Mutations in a nanobody designed against a bacterial UPF0033 domain-containing protein

The binder, a nanobody (VHH), covers a patch of this UPF0033 domain-containing protein made up of a charged helix face, a short loop and a strand with exposed backbone groups and aliphatic side chains. All structures and binding effects described here are computed, and none has been measured.

Target sequence: MVWNSDSHYSNTSSGNNATGHDLECDLRGLRCPMNWVRAKVWLETLPAGSVVRLRLDDARGARELPRAAEAEGYAVLDVVHDAKANEWQILLEK

Starting binder sequence: QVQLQESGGGLVQPGGSLRLSCAASGTISSIYAMGWYRQAPGKERELVASIFRSGSTNYAESVEGRFTISRDNVKNTLYLQMNSLKPEDTAMYYCRDLRSKSWGQGTQVTVSS

The predicted pose of the binder on its target:
């Protein structure tokens, strides 16, 4: 920080402390490909390196979304079926 | 950065088998989200198989039932067992650490009579 006067803007540098559980997108109720379309719009608002969790209830989407995300440069770190919640959870890194 | 080194490629007749290995070294947290890719001449790299943090796996339709991805977290090594090989499996095979997006240098698999 060369100019301390630049810091009269909101001091948003502290706002880069997003946590992993705060970075979740609920895509239940959406079918492939709309679940990926909505996820992608949201992901484009996040910093590079963000680790996020997507929640799906579409089994086809749970198979196809990881491939689509990887093709667009995201890392798919985990795919988990939570049978008790009747959902899939996909862990991505931008 | 993670450094990846593939091995185990070679020349094999149709119907044969090969096992590829990918040794991970360097700055490693863990090899838990990994994939095997292949690239035939003049084509784009394509995902062949992946294994995720939970242990779940995913396969390209063209290899399902013939290929098996696995890992050894003690040795930090990723494997691809390739059975019932066909000429269309001929390609350079690469491992990838999906988190760091690092690639290995590749190992050639050639399936020919």
């Amino acid at each position: 920080m060369v100019w301390n006067s630049d810091s009269h803007y909101s001091n948003t540098s502290s706002g880069n402390n997003a946590t992993g559980h705060d970075l979740e997108c609920d895509l239940r109720g959406l079918r492939c490909p709309m679940n990926w379309v909505r996820a992608k719009v949201w992901l484009e608002t996040l910093p590079a390196g963000s680790v996020v969790r997507l929640r799906l209830d579409d089994a086809r989407g749970a198979r196809e979304l990881p491939r689509a995300a990887e093709a667009e440069g995201y890392a798919v770190l985990d795919v988990v079926h939570d049978a008790k919640a009747n959902e899939w959870q996909i862990l991505l890194e931008k | 950065q993670v450094q990846l080194q593939e091995s185990g490629g070679g020349l094999v007749q149709p119907g044969g088998s090969l096992r590829l290995s990918c040794a991970a070294s360097g700055t490693i947290s863990s090899i838990y989200a990994m994939g095997w890719y292949r690239q035939a001449p003049g084509k784009e790299r394509e995902l062949v198989a992946s294994i995720f943090r939970s242990g779940s796996t995913n396969y390209a339709e063209s290899v399902e039932g013939r290929f098996t991805i696995s890992r050894d977290n003690v040795k930090n090594t990723l494997y691809l067992q390739m059975n019932s090989l066909k000429p269309e499996d001929t390609a350079m095979y690469y491992c990838r650490d999906l988190r760091s997006k690092s690639w290995g240098q590749g190992t050639q698999v050639t399936v020919s009579s």

Residues are numbered sequentially along each chain, without an antibody numbering scheme. The target's helix presents Arg63, Pro66, Arg67 and Glu70, its loop Gly73 and Tyr74, and its strand Ala75 through Val80. Every mutation is in the binder, and each mutant is built from and compared with the parent, the best design up to that point.

Consider Ser56Thr in CDR2, where serine hydrogen-bonds to the backbone of target Val79. The mutation is predicted to improve binding and is carried forward. The pose shifts, and threonine keeps the hydrogen bond while also packing against Val79. Its extra methyl group probably supplies a nonpolar contact that serine cannot.

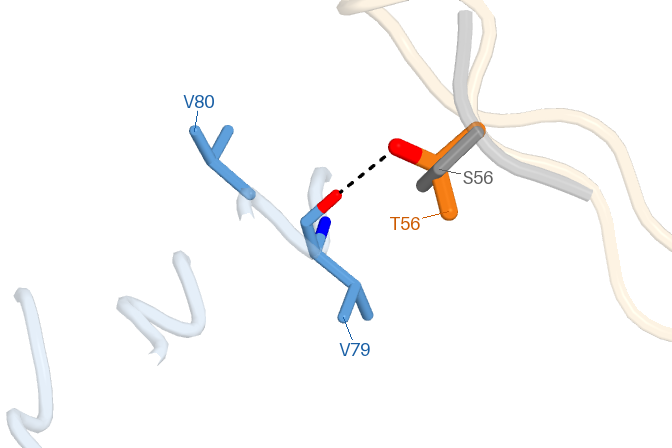
Ser56Thr near target Val79 and Val80, with the old side chain gray, the new one orange and target residues blue. Here and below, any dashes link polar atoms that lie close in one sampled model; the text follows the consensus of the predictions, so the two can differ.

Asn58Asp changes a CDR2 residue that has no consistent contact with the target. With it in place, the binder is predicted to outperform the parent, which it replaces. In an adjusted pose, Asp58 forms salt bridges with target Arg63 and Arg67, and the backbone of binder Tyr59 gains a hydrogen bond to Arg67. The likely reason is that a carboxylate complements two arginines better than a neutral amide of similar size.

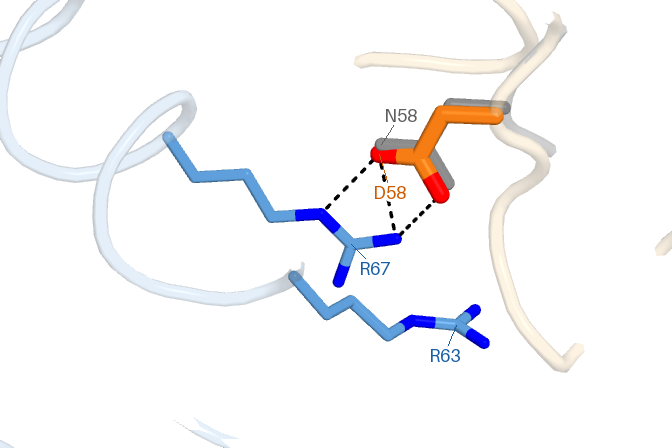
Asn58Asp with target Arg63 and Arg67.

Ala33Ser and Phe52Tyr each add a hydroxyl. Ala33, in CDR1, rests against target Leu77, and Phe52, in CDR2, lies along Val76 through Val79. This mutant likely ranks above the parent as a binder, and both mutations are kept. Ser33 retains its packing and adds a hydrogen bond to the Leu77 backbone, while Tyr52 covers Val76, Asp78 and Val79 but not Leu77. The new bond may help, although the two contributions cannot be separated.

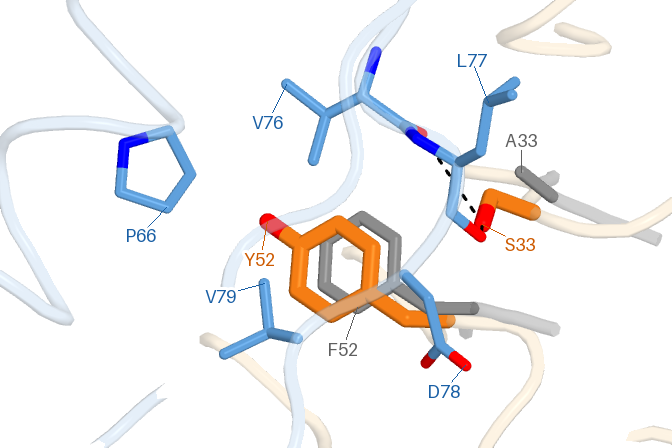
Phe52Tyr and Ala33Ser beside target Pro66 and Val76 through Val79.

Ser54Asn alters a CDR2 serine that hydrogen-bonds to target Asp78 through both backbone and side chain, and also to the Val79 backbone. For predicted binding, the mutation is very harmful, and it is discarded. Asn54 keeps two of these bonds, but its side chain only packs against Asp78. Binder Thr56 loses its packing on Val79, and binder Arg96 its salt bridge to Glu70, suggesting that the larger amide fits poorly and disturbs the wider interface.

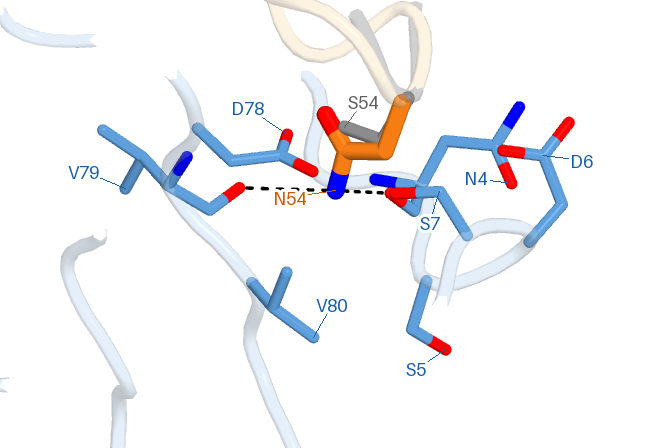
Ser54Asn near target Asp78, Val79, Val80 and Asn4 through Ser7.

Consider Tyr52Leu with Ser54Ala, which remove the ring lying on target Val76, Asp78 and Val79 and the hydroxyl bonded to Asp78. Predicted binding worsens greatly, and the parent stays. The mutant has no reliable modelled pose, so its contacts are unknown and either loss could be responsible.

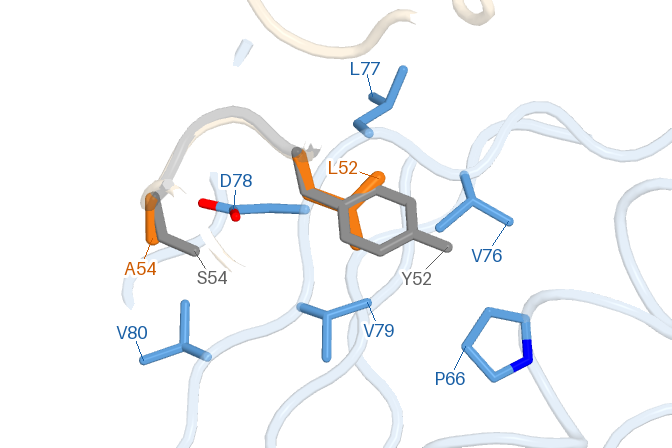
Tyr52Leu and Ser54Ala laid onto the parent's pose, near target Pro66 and Val76 through Val80.

Arg53Thr shortens a CDR2 side chain that packs against target Asp78. With it in place, the binder is expected to match the parent, and the mutation is not kept. Thr53 touches Trp3 and Asp78 and makes two hydrogen bonds to the Leu77 backbone, while binder Ser33 loses its own bond there. These changes may cancel.

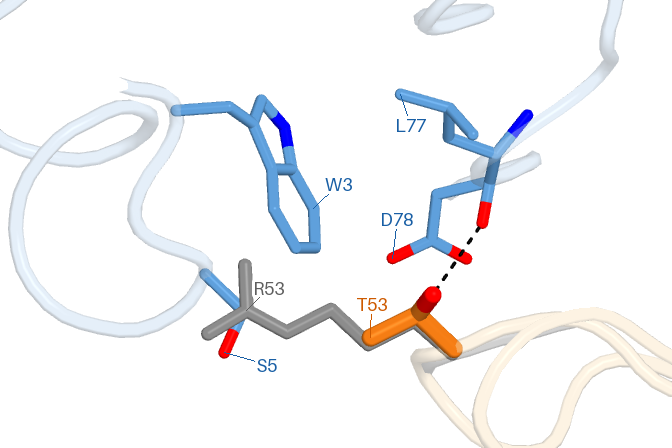
Arg53Thr near target Trp3, Ser5, Leu77 and Asp78.

Arg99Lys changes a CDR3 residue that packs against target Leu77 and Glu93 and forms a salt bridge with the latter. The mutant likely ranks alongside the parent as a binder and is set aside. Lysine preserves the salt bridge and the Leu77 contact, which plausibly makes it an adequate substitute. Elsewhere, binder Leu98 gains a backbone hydrogen bond to Val76, while Ser33 loses its packing on Leu77 and binder Glu64 its salt bridge to Arg63.

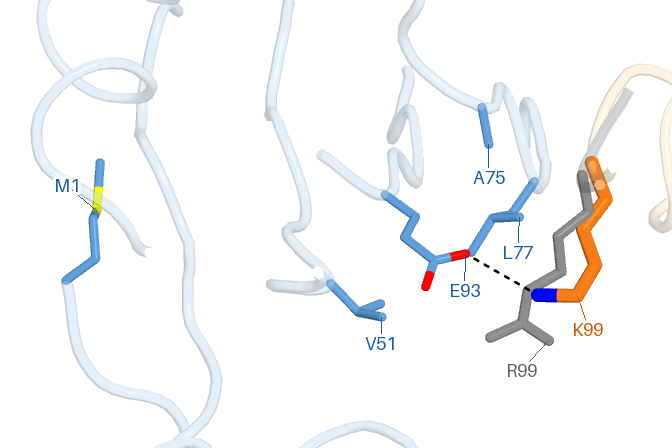
Arg99Lys near target Ala75, Leu77 and Glu93.

Arg53Trp and Arg99Ser replace both of these arginines, one against target Asp78 and the other against Leu77 and Glu93. For computed binding, the pair is highly detrimental and is dropped. No dependable pose emerges. The bulk of tryptophan or the loss of length and charge at position 99 could be the cause, but neither is tested alone.

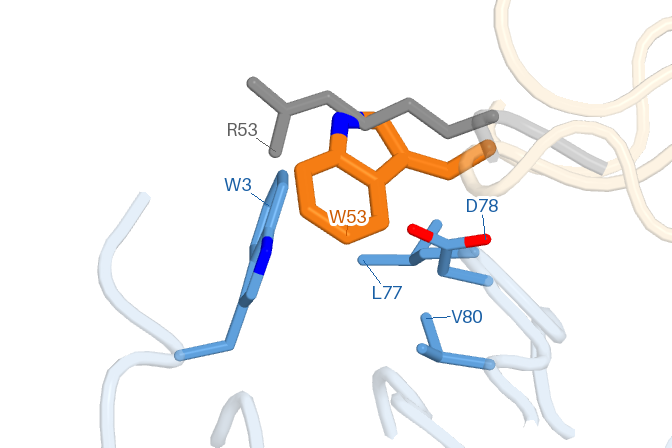
Arg53Trp laid onto the parent's pose, near target Trp3, Leu77, Asp78 and Val80.

Consider Arg53Tyr with Tyr59Asp. Arg53 touches target Asp78, and Tyr59, in CDR2, hydrogen-bonds through its backbone to Arg63 and Arg67. The pair is predicted to leave binding about the same and is not adopted. Tyr53 still packs against Asp78 and adds a backbone bond to Leu77, Asp59 keeps both bonds, and binder Ser54 loses its bond to Val79. Position 59 may tolerate the change because its contacts use the main chain.

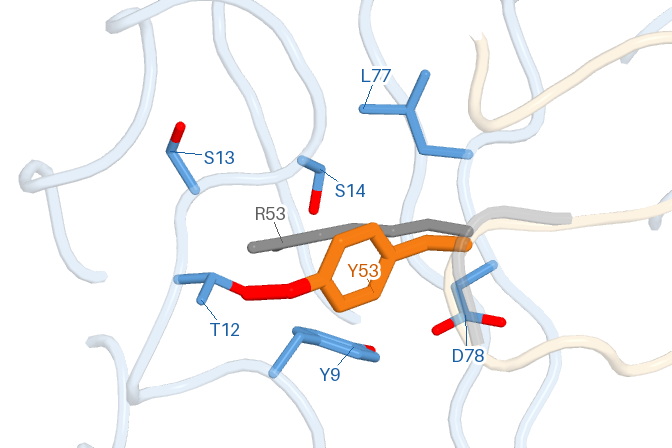
Arg53Tyr near target Tyr9, Leu77 and Asp78.

Ser33Thr adds a methyl group to the serine that packs against target Leu77 and hydrogen-bonds to its backbone. With it in place, the binder is predicted to underperform the parent, which is retained. Thr33 keeps both contacts, binder Lys101 gains packing on Ala75, and binder Arg99 loses its salt bridge to Glu93. A branched side chain may be awkward here, but the contacts do not clearly explain the decline.

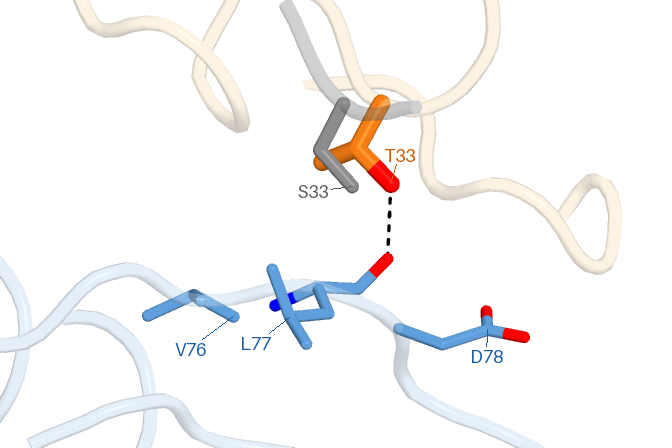
Ser33Thr beside target Val76, Leu77 and Asp78.

Thr56Leu and Tyr59Ile come together. Thr56 both packs against and hydrogen-bonds to target Val79, and the Tyr59 backbone bonds to Arg63 and Arg67. The mutant likely ranks above the parent as a binder and becomes the new parent. The pose shifts, with Leu56 keeping only the packing and Ile59 only the bond to Arg63. Binder Tyr37 gains packing on Glu70, Ser54 gains packing on Val80, and Leu98 gains a backbone bond to Val76. The Ser33 packing on Leu77, the Ser54 side-chain bond to Asp78 and the Arg99 salt bridge to Glu93 disappear. Better overall packing may outweigh these losses, though neither mutation can be credited alone.

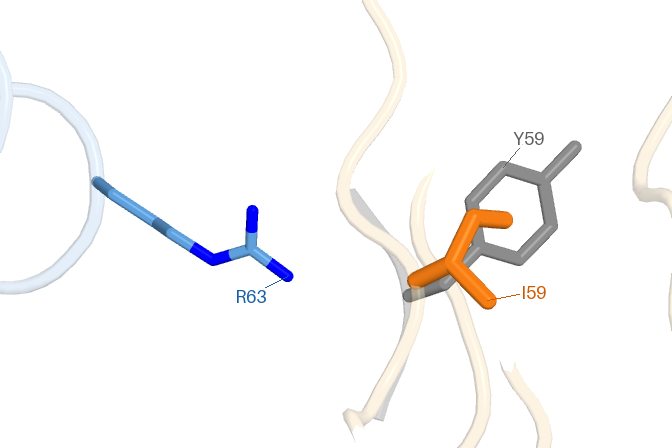
Tyr59Ile with target Arg63.

Tyr52Trp enlarges the ring on target Val76, Asp78 and Val79, while Leu98Ile alters a CDR3 residue that packs against Val76 and shares a backbone hydrogen bond with it. For predicted binding, the pair is very damaging and is discarded. In a shifted pose, Trp52 reaches Pro66 but leaves Asp78, and Ile98 only grazes Glu70 and Val76. Binder framework residues Tyr37 and Leu47 lose their contacts with Glu70 and Arg67, respectively. Either new shape could be displacing the binder from the helix.

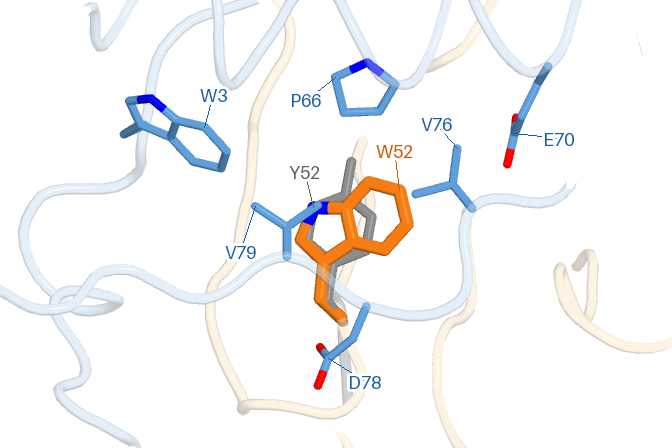
Tyr52Trp near target Pro66, Glu70, Val76, Asp78 and Val79.

Consider Tyr52Leu by itself, replacing the ring that spans target Val76, Asp78 and Val79. It is predicted to worsen binding sharply and is rejected. The model cannot place this mutant with confidence. Leucine probably lacks the broad, flat surface that tyrosine lays along the strand, and this could also account for the result of Tyr52Leu with Ser54Ala.

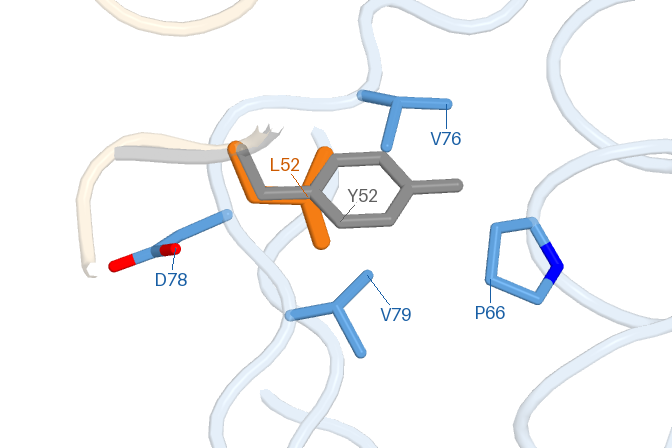
Tyr52Leu laid onto the parent's pose, near target Pro66, Val76, Asp78 and Val79.

Ser54Trp and Arg96Lys change the serine that contacts target Asp78, Val79 and Val80 and the CDR3 arginine paired with Glu70. With both in place, the binder is expected to fall far short of the parent, which stays. Lys96 keeps the salt bridge, and Trp54 contacts Asp78 and Val80 but loses the bond to Val79. The pose moves, and binder Leu98 comes away from Val76. Crowding at position 54 would agree with the asparagine result, although lysine may contribute.

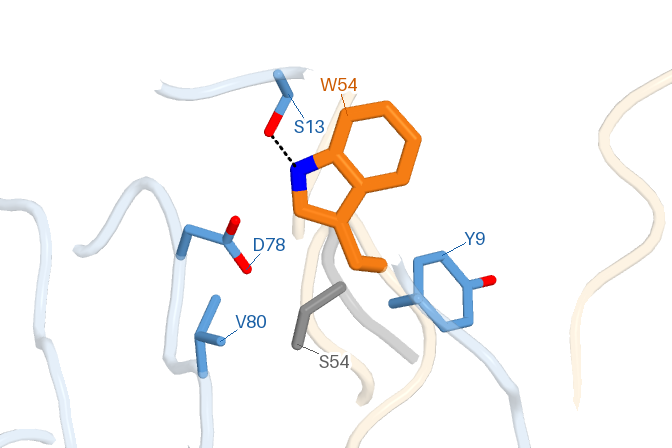
Ser54Trp near target Tyr9, Ser13, Asp78 and Val80.

Tyr32Asn changes a CDR1 residue with no persistent target contact, and Tyr52Phe removes the hydroxyl from the ring on target Val76, Asp78 and Val79. The mutant likely ranks below the parent as a binder and is not kept. Asn32 also makes no steady contact, and Phe52 holds both valines but loses Asp78. Binder Arg53 gains a salt bridge to Asp78, while Lys101 loses its packing on Ala75. The hydroxyl may matter, but an indirect effect of Asn32 is also possible.

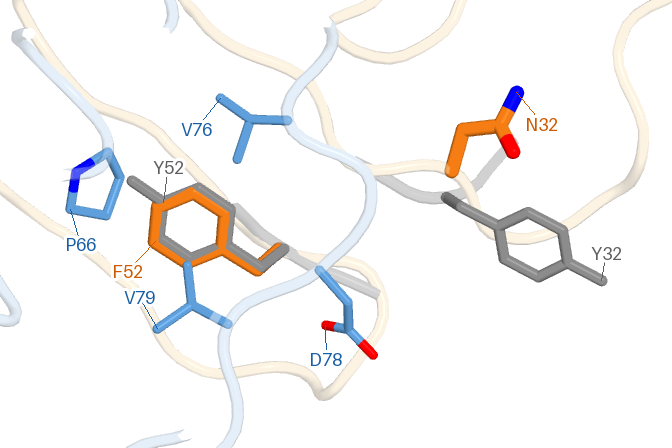
Tyr52Phe and Tyr32Asn, with target Pro66, Val76, Asp78 and Val79.

Tyr52His and Leu98Met replace two residues that pack against target Val76, with Tyr52 also covering Asp78 and Val79 and Leu98 supplying a backbone bond. For computed binding, the pair is strongly unfavorable and is discarded. His52 keeps only Asp78 and Val79, and Met98 merely brushes Glu70, Ala75 and Val76. In the shifted pose, binder Tyr32 and Ser33 gain contacts with the strand, while Tyr37 loses its packing on Glu70. A weaker hold on Val76, through either mutation, may explain the drop.

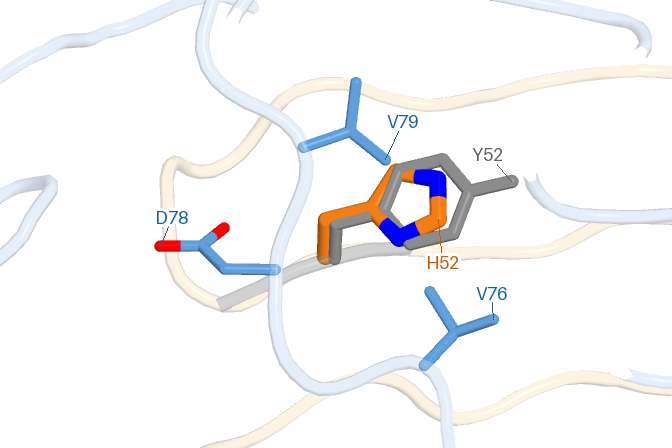
Tyr52His near target Val76, Asp78 and Val79.

The best design overall carries Ala33Ser, Phe52Tyr, Ser56Leu, Asn58Asp and Tyr59Ile. It is predicted to bind far better than the starting design, and its interface is modelled with confidence.

Final binder sequence: QVQLQESGGGLVQPGGSLRLSCAASGTISSIYSMGWYRQAPGKERELVASIYRSGLTDIAESVEGRFTISRDNVKNTLYLQMNSLKPEDTAMYYCRDLRSKSWGQGTQVTVSS

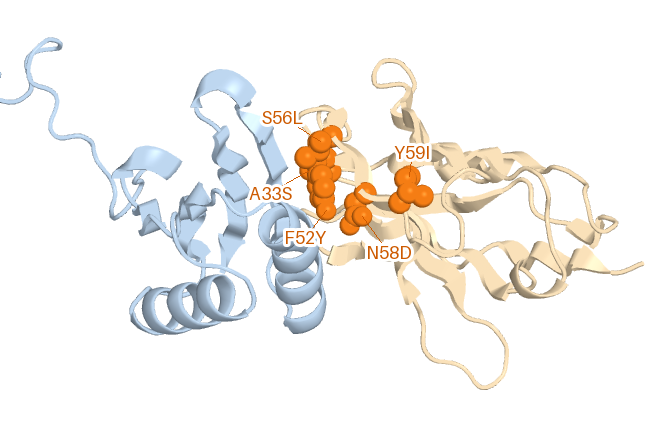
The final complex, with the target pale blue, the binder pale orange and side chains that differ from the start as orange spheres.

The predictions favor a binder that lies along the target strand while pairing with the charges on the helix. Along the strand, they favor tyrosine at binder position 52 over Val76, Asp78 and Val79, small serines at 33 and 54 that hydrogen-bond to the target backbone, and a side chain at 56 that packs against Val79, such as leucine or threonine. Binder Leu98 holds Val76, and Lys101 reaches Gly73 and Ala75. On the helix, they favor aspartate at 58 for target Arg63 and Arg67, with binder Arg96 and Tyr37 meeting Glu70 and Leu47 resting on Arg67.

Positions 53 and 59 appear more permissive, and lysine can stand in for arginine at 99. The predictions argue directly against leucine at 52, asparagine at 54 and threonine at 33. Other replacements at 52, 54 and 98, Arg96Lys, Tyr32Asn, and Arg53Trp with Arg99Ser fare poorly but are tested only in pairs, so their individual costs are uncertain.